# A nanobody against a bacterial nucleotidyl transferase domain protein

The binder covers a surface of helix, strand and loop on a bacterial polymerase nucleotidyl transferase domain-containing protein, where a hydrophobic patch lies beside a loop bearing an arginine. All structures and binding changes described here come from computational prediction, not experiment.

Target sequence: MSKQKILEQLKKYKEQNSFKYGINALGIFGSVARGQEKPDSDIDIFVKTETPNPFLAVHIKEDLEKLFLTHVDIVRIRENMSTYLKNRIDQEGIYVR

Starting nanobody: QVQLQESGGGLVQPGGSLRLSCAASGFAFSDYDMNWVRQAPGEGREWVSSISANAKEKYYADSVKGRFTIARDNVKNTLYLLMDSLKSDDTAVYYCARFSDTFTDVESSPGSWGQGTQVTVSS

Predicted complex (target, then binder):
Amino acid sequence: MSKQKILEQLKKYKEQNSFKYGINALGIFGSVARGQEKPDSDIDIFVKTETPNPFLAVHIKEDLEKLFLTHVDIVRIRENMSTYLKNRIDQEGIYVR
Amino acid sequence: QVQLQESGGGLVQPGGSLRLSCAASGFAFSDYDMNWVRQAPGEGREWVSSISANAKEKYYADSVKGRFTIARDNVKNTLYLLMDSLKSDDTAVYYCARFSDTFTDVESSPGSWGQGTQVTVSS
């Protein structure tokens, strides 16, 4: 699935589920964001939610794996996150609307 | 190796109070946000509360707001949950948990959860 199609579907997902899961921000990073995806590439997703409830992130991961039919890694944006992940998202992250 | 050990559970009447403790070792406790999660019989796990590494941010599930207070002591490497006004719906095993930045394995990560302490609220 192409980067553009992933972003289109992710935008629709955010529109439909933001209230349910308290999603404040959603986007991609990693190989898909760099335009280097392969047919079997994992999709790296970052999310910001109103609370640090980890089961919201698990539900979002499960929903997106069904949507994209591939493995999805979820990273929750928070103040005390790894510097490596924060820098990667700052440098290559693509937010949907 | 990360170790989390909960204590302080027990049997209490509705309206009662308990203080749960979680002794942490094997990691730099003060560098990590910490969490309480519970699991009622026959149910999935439910997030209860979280506290930031420096204790300046505290979060609560709607079901416990105003009744539960999360706290931590970074000198003693201990996490606390003060539970007041307990209800039968609060009956569960309570777990102390450290979550990762990546939620690929929260539910099954070894060493990221304590063994739990039973809280039973019954009339």

Numbering is sequential along each chain and follows no antibody scheme. Residues belong to the binder unless marked as the target's.

At the start, framework residues V37, R45 and W47 gather around target F55, while CDR2 rests on target P52. CDR1 and CDR3 both reach target R78, and CDR3 also covers target P54. Each design modifies the template, meaning the best design so far.

## Charge pairs and the strand edge

The sequence containing D33H in CDR1 and F99V in CDR3 is predicted to bind far more loosely than the template. No reliable pose emerges. Histidine cannot reproduce the D33 salt bridge to target R78, and valine offers less surface than F99 to target P54, so either could be responsible.

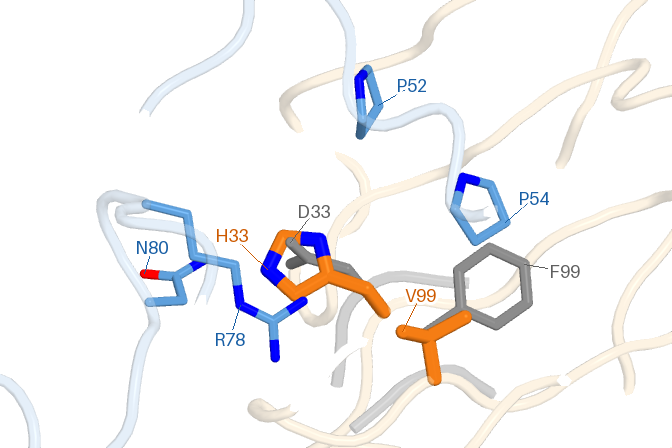
D33H and F99V near target P52, P54, R78 and N80, with old side chains gray, new ones orange and target residues blue. Dashes in these pictures mark polar contacts in a single prediction; some don't hold up in repeat predictions, and the text doesn't count them.

With S100D and V106R in CDR3, the binder is expected to bind better, and both enter the template. Position 100, previously without a steady partner, makes a backbone hydrogen bond to target R76. Position 106 leaves target P54 and only grazes target K61 and E65. T102, F103 and T104 gain contacts with target V75, V58 and H71, respectively, suggesting that the whole loop sits better.

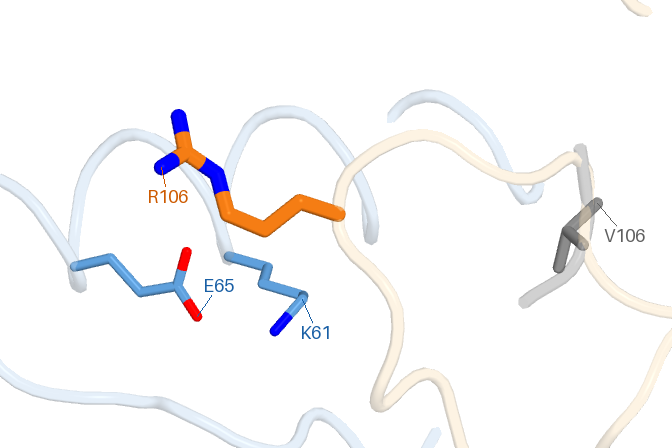
V106R near target K61 and E65, with the old binder laid onto the new pose.

The next replacement is T104S in CDR3, and the result is a tighter predicted binder that becomes the template. Threonine packs against target D73, whereas serine hydrogen-bonds to it, keeping the backbone bond to target H71 but losing that to target K61. Removing the methyl group may let the hydroxyl turn toward the carboxylate.

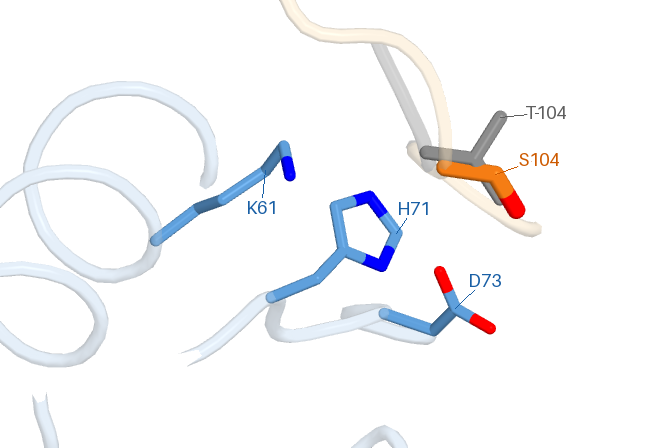
T104S beside target K61, H71 and D73.

## The hydrophobic patch and its surroundings

As far as predicted binding goes, S50M in CDR2 with F103D in CDR3 is highly detrimental. Position 50 stays against target P52. Position 103, however, gives up its packing against target P54, A57, V58 and R76 and its backbone pairing with target I74. The pose shifts and the D33 salt bridge breaks. A carboxylate probably suits this largely nonpolar site poorly.

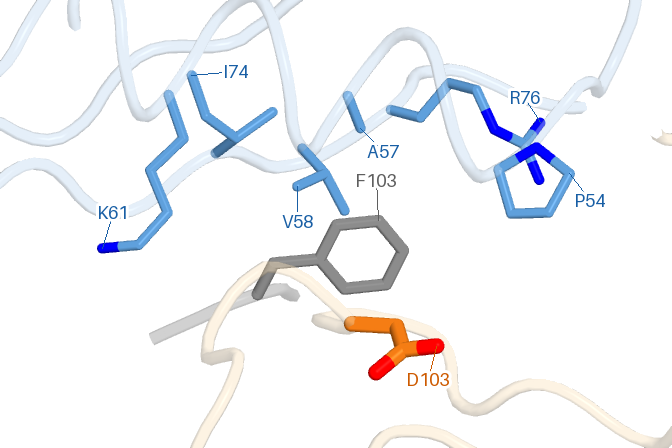
F103D with target P54, A57, V58, I74 and R76.

Incorporating S50F and D101M is expected to reduce affinity sharply. F50 still meets target P52. In CDR3, D101 forms a salt bridge with target R78, bonds to the backbone of target R76 and S82, and lies against target M81 and L85; methionine only brushes the target. Losing that polar network is a likely cause, although the bulk of F50 may contribute.

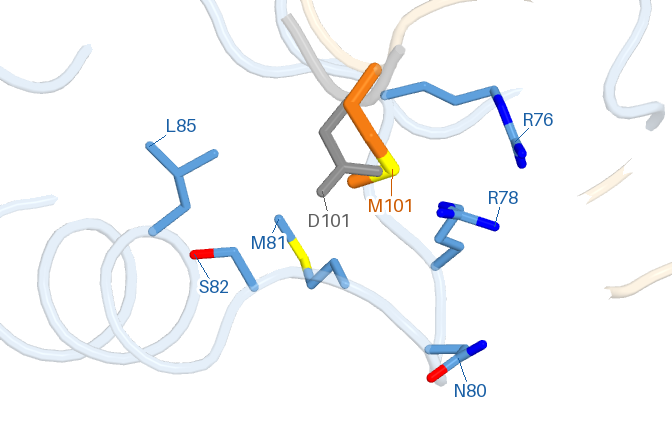
D101M with target R76, R78, M81, S82 and L85.

If Y59W in CDR2 and S104K are introduced, the prediction is impaired binding. Tryptophan keeps tyrosine's contact with target P52. Lysine lies against target D73 without forming a salt bridge, and trades serine's hydrogen bonds to target D73 and H71 for a backbone bond to target K61. E57 also approaches the like-charged target E79. The two replacements' effects cannot be separated.

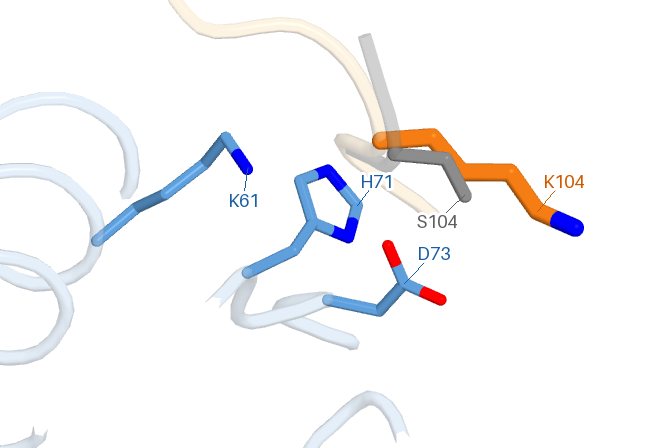
S104K beside target K61, H71 and D73.

The sequence containing Y59V and D100W binds far more loosely in the model, with no dependable pose. Valine may reach target P52 less well than tyrosine, and tryptophan may crowd the loop where D100 makes its backbone bond to target R76, but both ideas are conjecture.

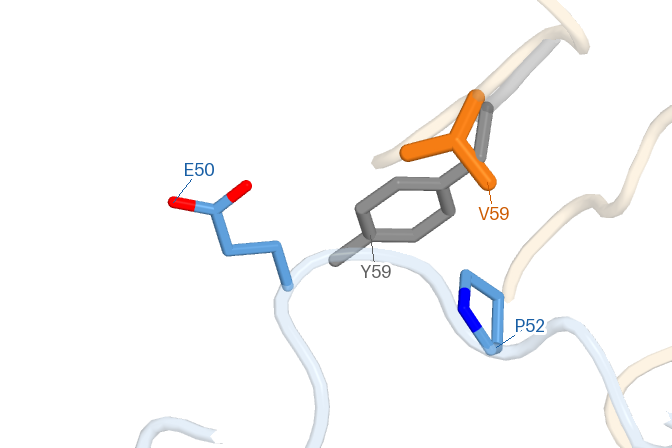
Y59V near target E50 and P52, with the variant laid onto the earlier design's pose.

With S50M and the CDR3 replacement P110I in place, predicted binding improves, and both are carried forward. Methionine, like serine, rests on target P52. P110 has no stable contact, whereas isoleucine lies against target P54, F55 and V58. Fuller coverage of the hydrophobic patch plausibly explains the gain, although neither replacement is tested alone.

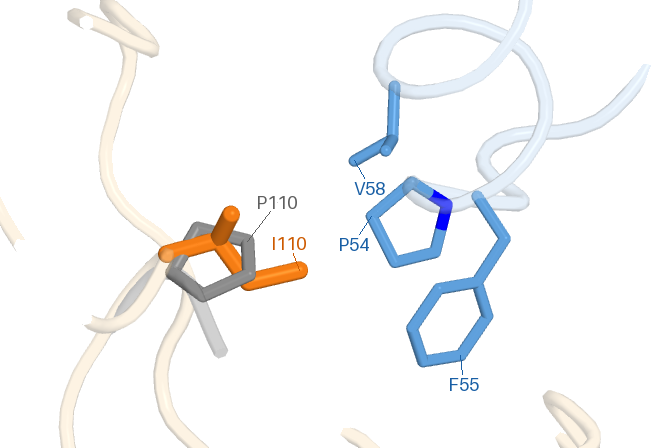
P110I with target P54, F55 and V58.

The pair under evaluation next is M50W and F99Q, which gives a looser predicted binder than the template. Tryptophan remains on target P52, but glutamine only skims target P54, where phenylalanine packs. N35 picks up a contact there, yet D100 and D101 lose their backbone bonds to target R76 and I110 leaves target V58. The nonpolar ring at 99 may help position CDR3.

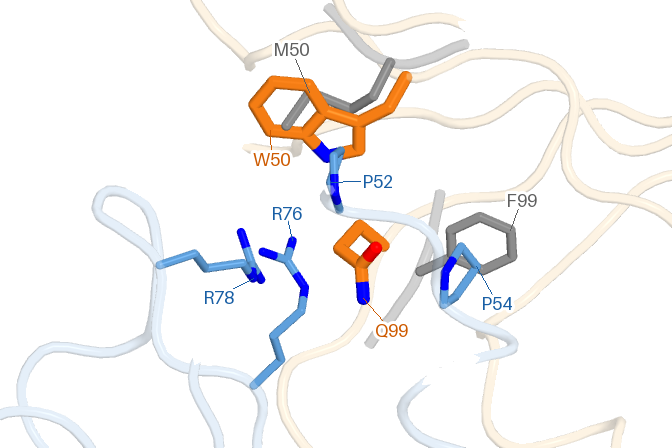
F99Q and M50W with target P52, P54, R76 and R78.

## Around target R78

For predicted binding, D101E is roughly neutral, and the template keeps aspartate. Glutamate preserves the salt bridge to target R78 and the backbone pairing with target R76, while adding packing and a hydrogen bond at target S82. The site appears to accept either acid, with no evident benefit from the added contacts.

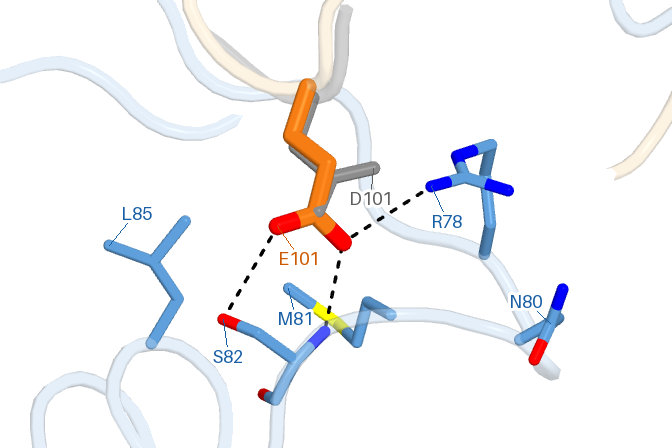
D101E with target R78, N80, M81, S82 and L85.

Incorporating D101E with D105S in CDR3 is expected to leave affinity about the same, and neither is retained. E101 behaves as before. D105 hardly reaches target K61, whereas serine hydrogen-bonds to target D42 and D73 and rests against target H71. R106 gains a salt bridge to target D42, but I110 loses target P54, so gains and losses may cancel.

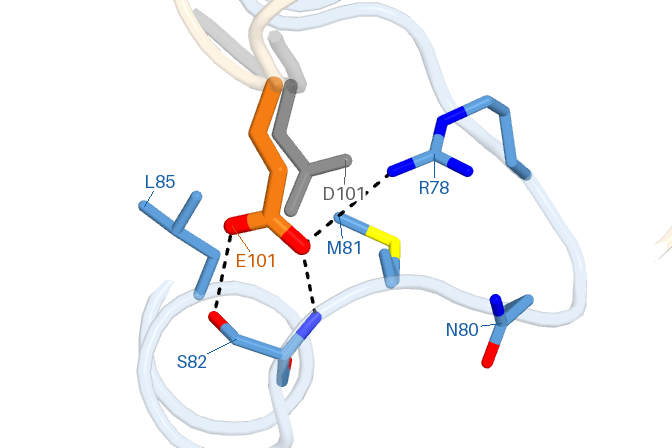
D101E in the double replacement, near target R78, M81, S82 and L85.

If M50G and D101G are introduced, the computed verdict is weaker binding. G50 scarcely reaches target P52. G101 keeps the backbone pairing with target R76 but loses the salt bridge to target R78 and the contacts with target M81, S82 and L85. The D33 salt bridge also disappears. Lost side-chain contacts and added flexibility may both contribute.

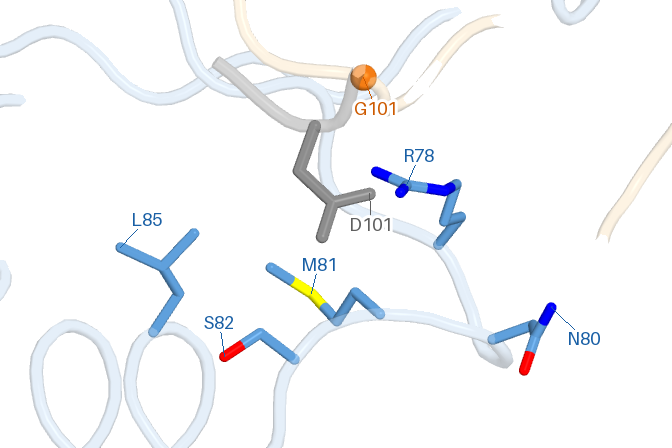
D101G with target R78, N80, M81, S82 and L85.

## The CDR3 aromatics and the polar rim

The sequence containing F103H is predicted to bind far more loosely. Histidine keeps the backbone pairing with target I74 and even hydrogen-bonds to target R76, but no longer packs against target P54, A57 or V58. I110 also loses target V58. This single replacement suggests that a polar bond cannot make up for the phenyl ring's hydrophobic fit.

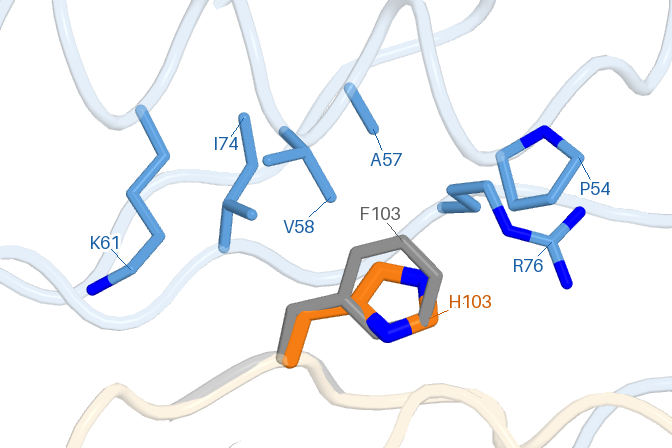
F103H with target P54, A57, V58, I74 and R76.

With D105S alone, the binder is expected to bind about as well as the template, which stays unchanged. Serine exchanges a marginal contact with target K61 for packing against target H71 and a backbone bond to target D73, and R106 again pairs with target D42. The contacts do not explain the lack of gain.

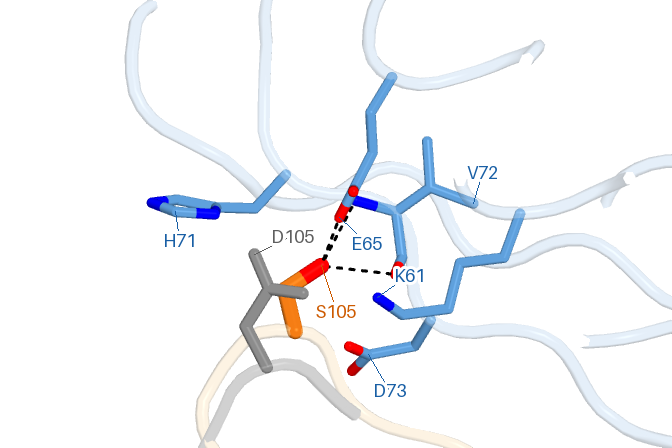
D105S near target K61, E65, H71 and D73.

The replacement evaluated next is F99Y, and it yields a much looser predicted binder. The ring stays on target P54, and tyrosine adds a hydrogen bond to the backbone of target P52. However, D33, D100 and F103 lose contacts with target N80, R76 and V58, respectively. Accommodating the hydroxyl may displace these neighbours.

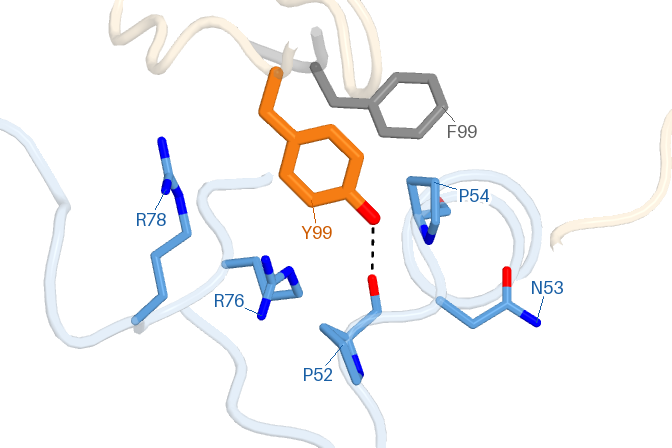
F99Y with target P52, N53, P54, R76 and R78.

As far as modelled binding goes, F99Y with F103R is strongly detrimental. Y99 still meets target P54, but arginine keeps none of phenylalanine's steady contacts. The pose moves, breaking the D33 salt bridge and the backbone bonds to target R76. A charge at 103 probably fits poorly, although F99Y alone already brings a large predicted loss.

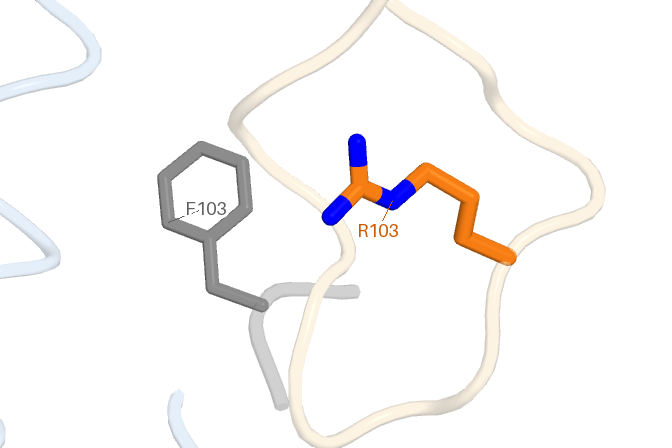
F103R, with the old binder laid onto the new pose and no target residue close enough to draw.

Incorporating D33R and D105Y is predicted to reduce affinity greatly, and no trustworthy pose is found. D33 pairs with target R78 and hydrogen-bonds to target N80, so arginine plausibly turns attraction into repulsion. D105 only grazes target K61, but a penalty from the larger tyrosine cannot be excluded.

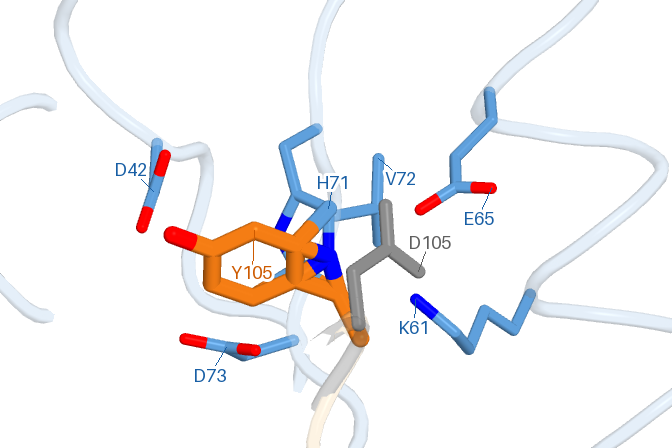
D105Y near target D42, K61, E65, H71 and D73.

## The interface as a whole

The best design carries S50M, S100D, T104S, V106R and P110I. It is predicted to bind far better than the starting nanobody, with a confidently modelled interface.

Final sequence: QVQLQESGGGLVQPGGSLRLSCAASGFAFSDYDMNWVRQAPGEGREWVSMISANAKEKYYADSVKGRFTIARDNVKNTLYLLMDSLKSDDTAVYYCARFDDTFSDRESSIGSWGQGTQVTVSS

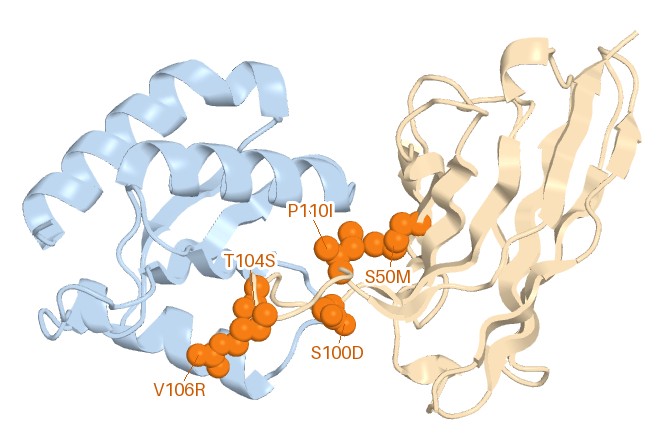
The final complex, with the target pale blue, the binder pale orange and side chains that differ from the start as orange spheres.

The predictions favor nonpolar coverage of target P52, P54, F55 and V58. Phenylalanines at 99 and 103 appear central, accompanied by I110, M50, Y59 and the framework around W47. They also favor acids facing target R78, with aspartate at 33 and either aspartate or glutamate at 101. Along the strand, the preferred CDR3 pairs its backbone with target I74 and R76 and offers target D73 a small hydroxyl side chain at 104. D100 and R106 are favored as a pair, while 105 accepts aspartate or serine.

The predictions argue against polar or charged groups at 99 and 103, even in close relatives such as tyrosine and histidine. Designs that remove the acid at 33 or 101 also fare worse, though each carries a second replacement. Extra hydrogen bonds at the rim bring little, so the hydrophobic packing and the charge pairs with target R78 are the features to preserve first.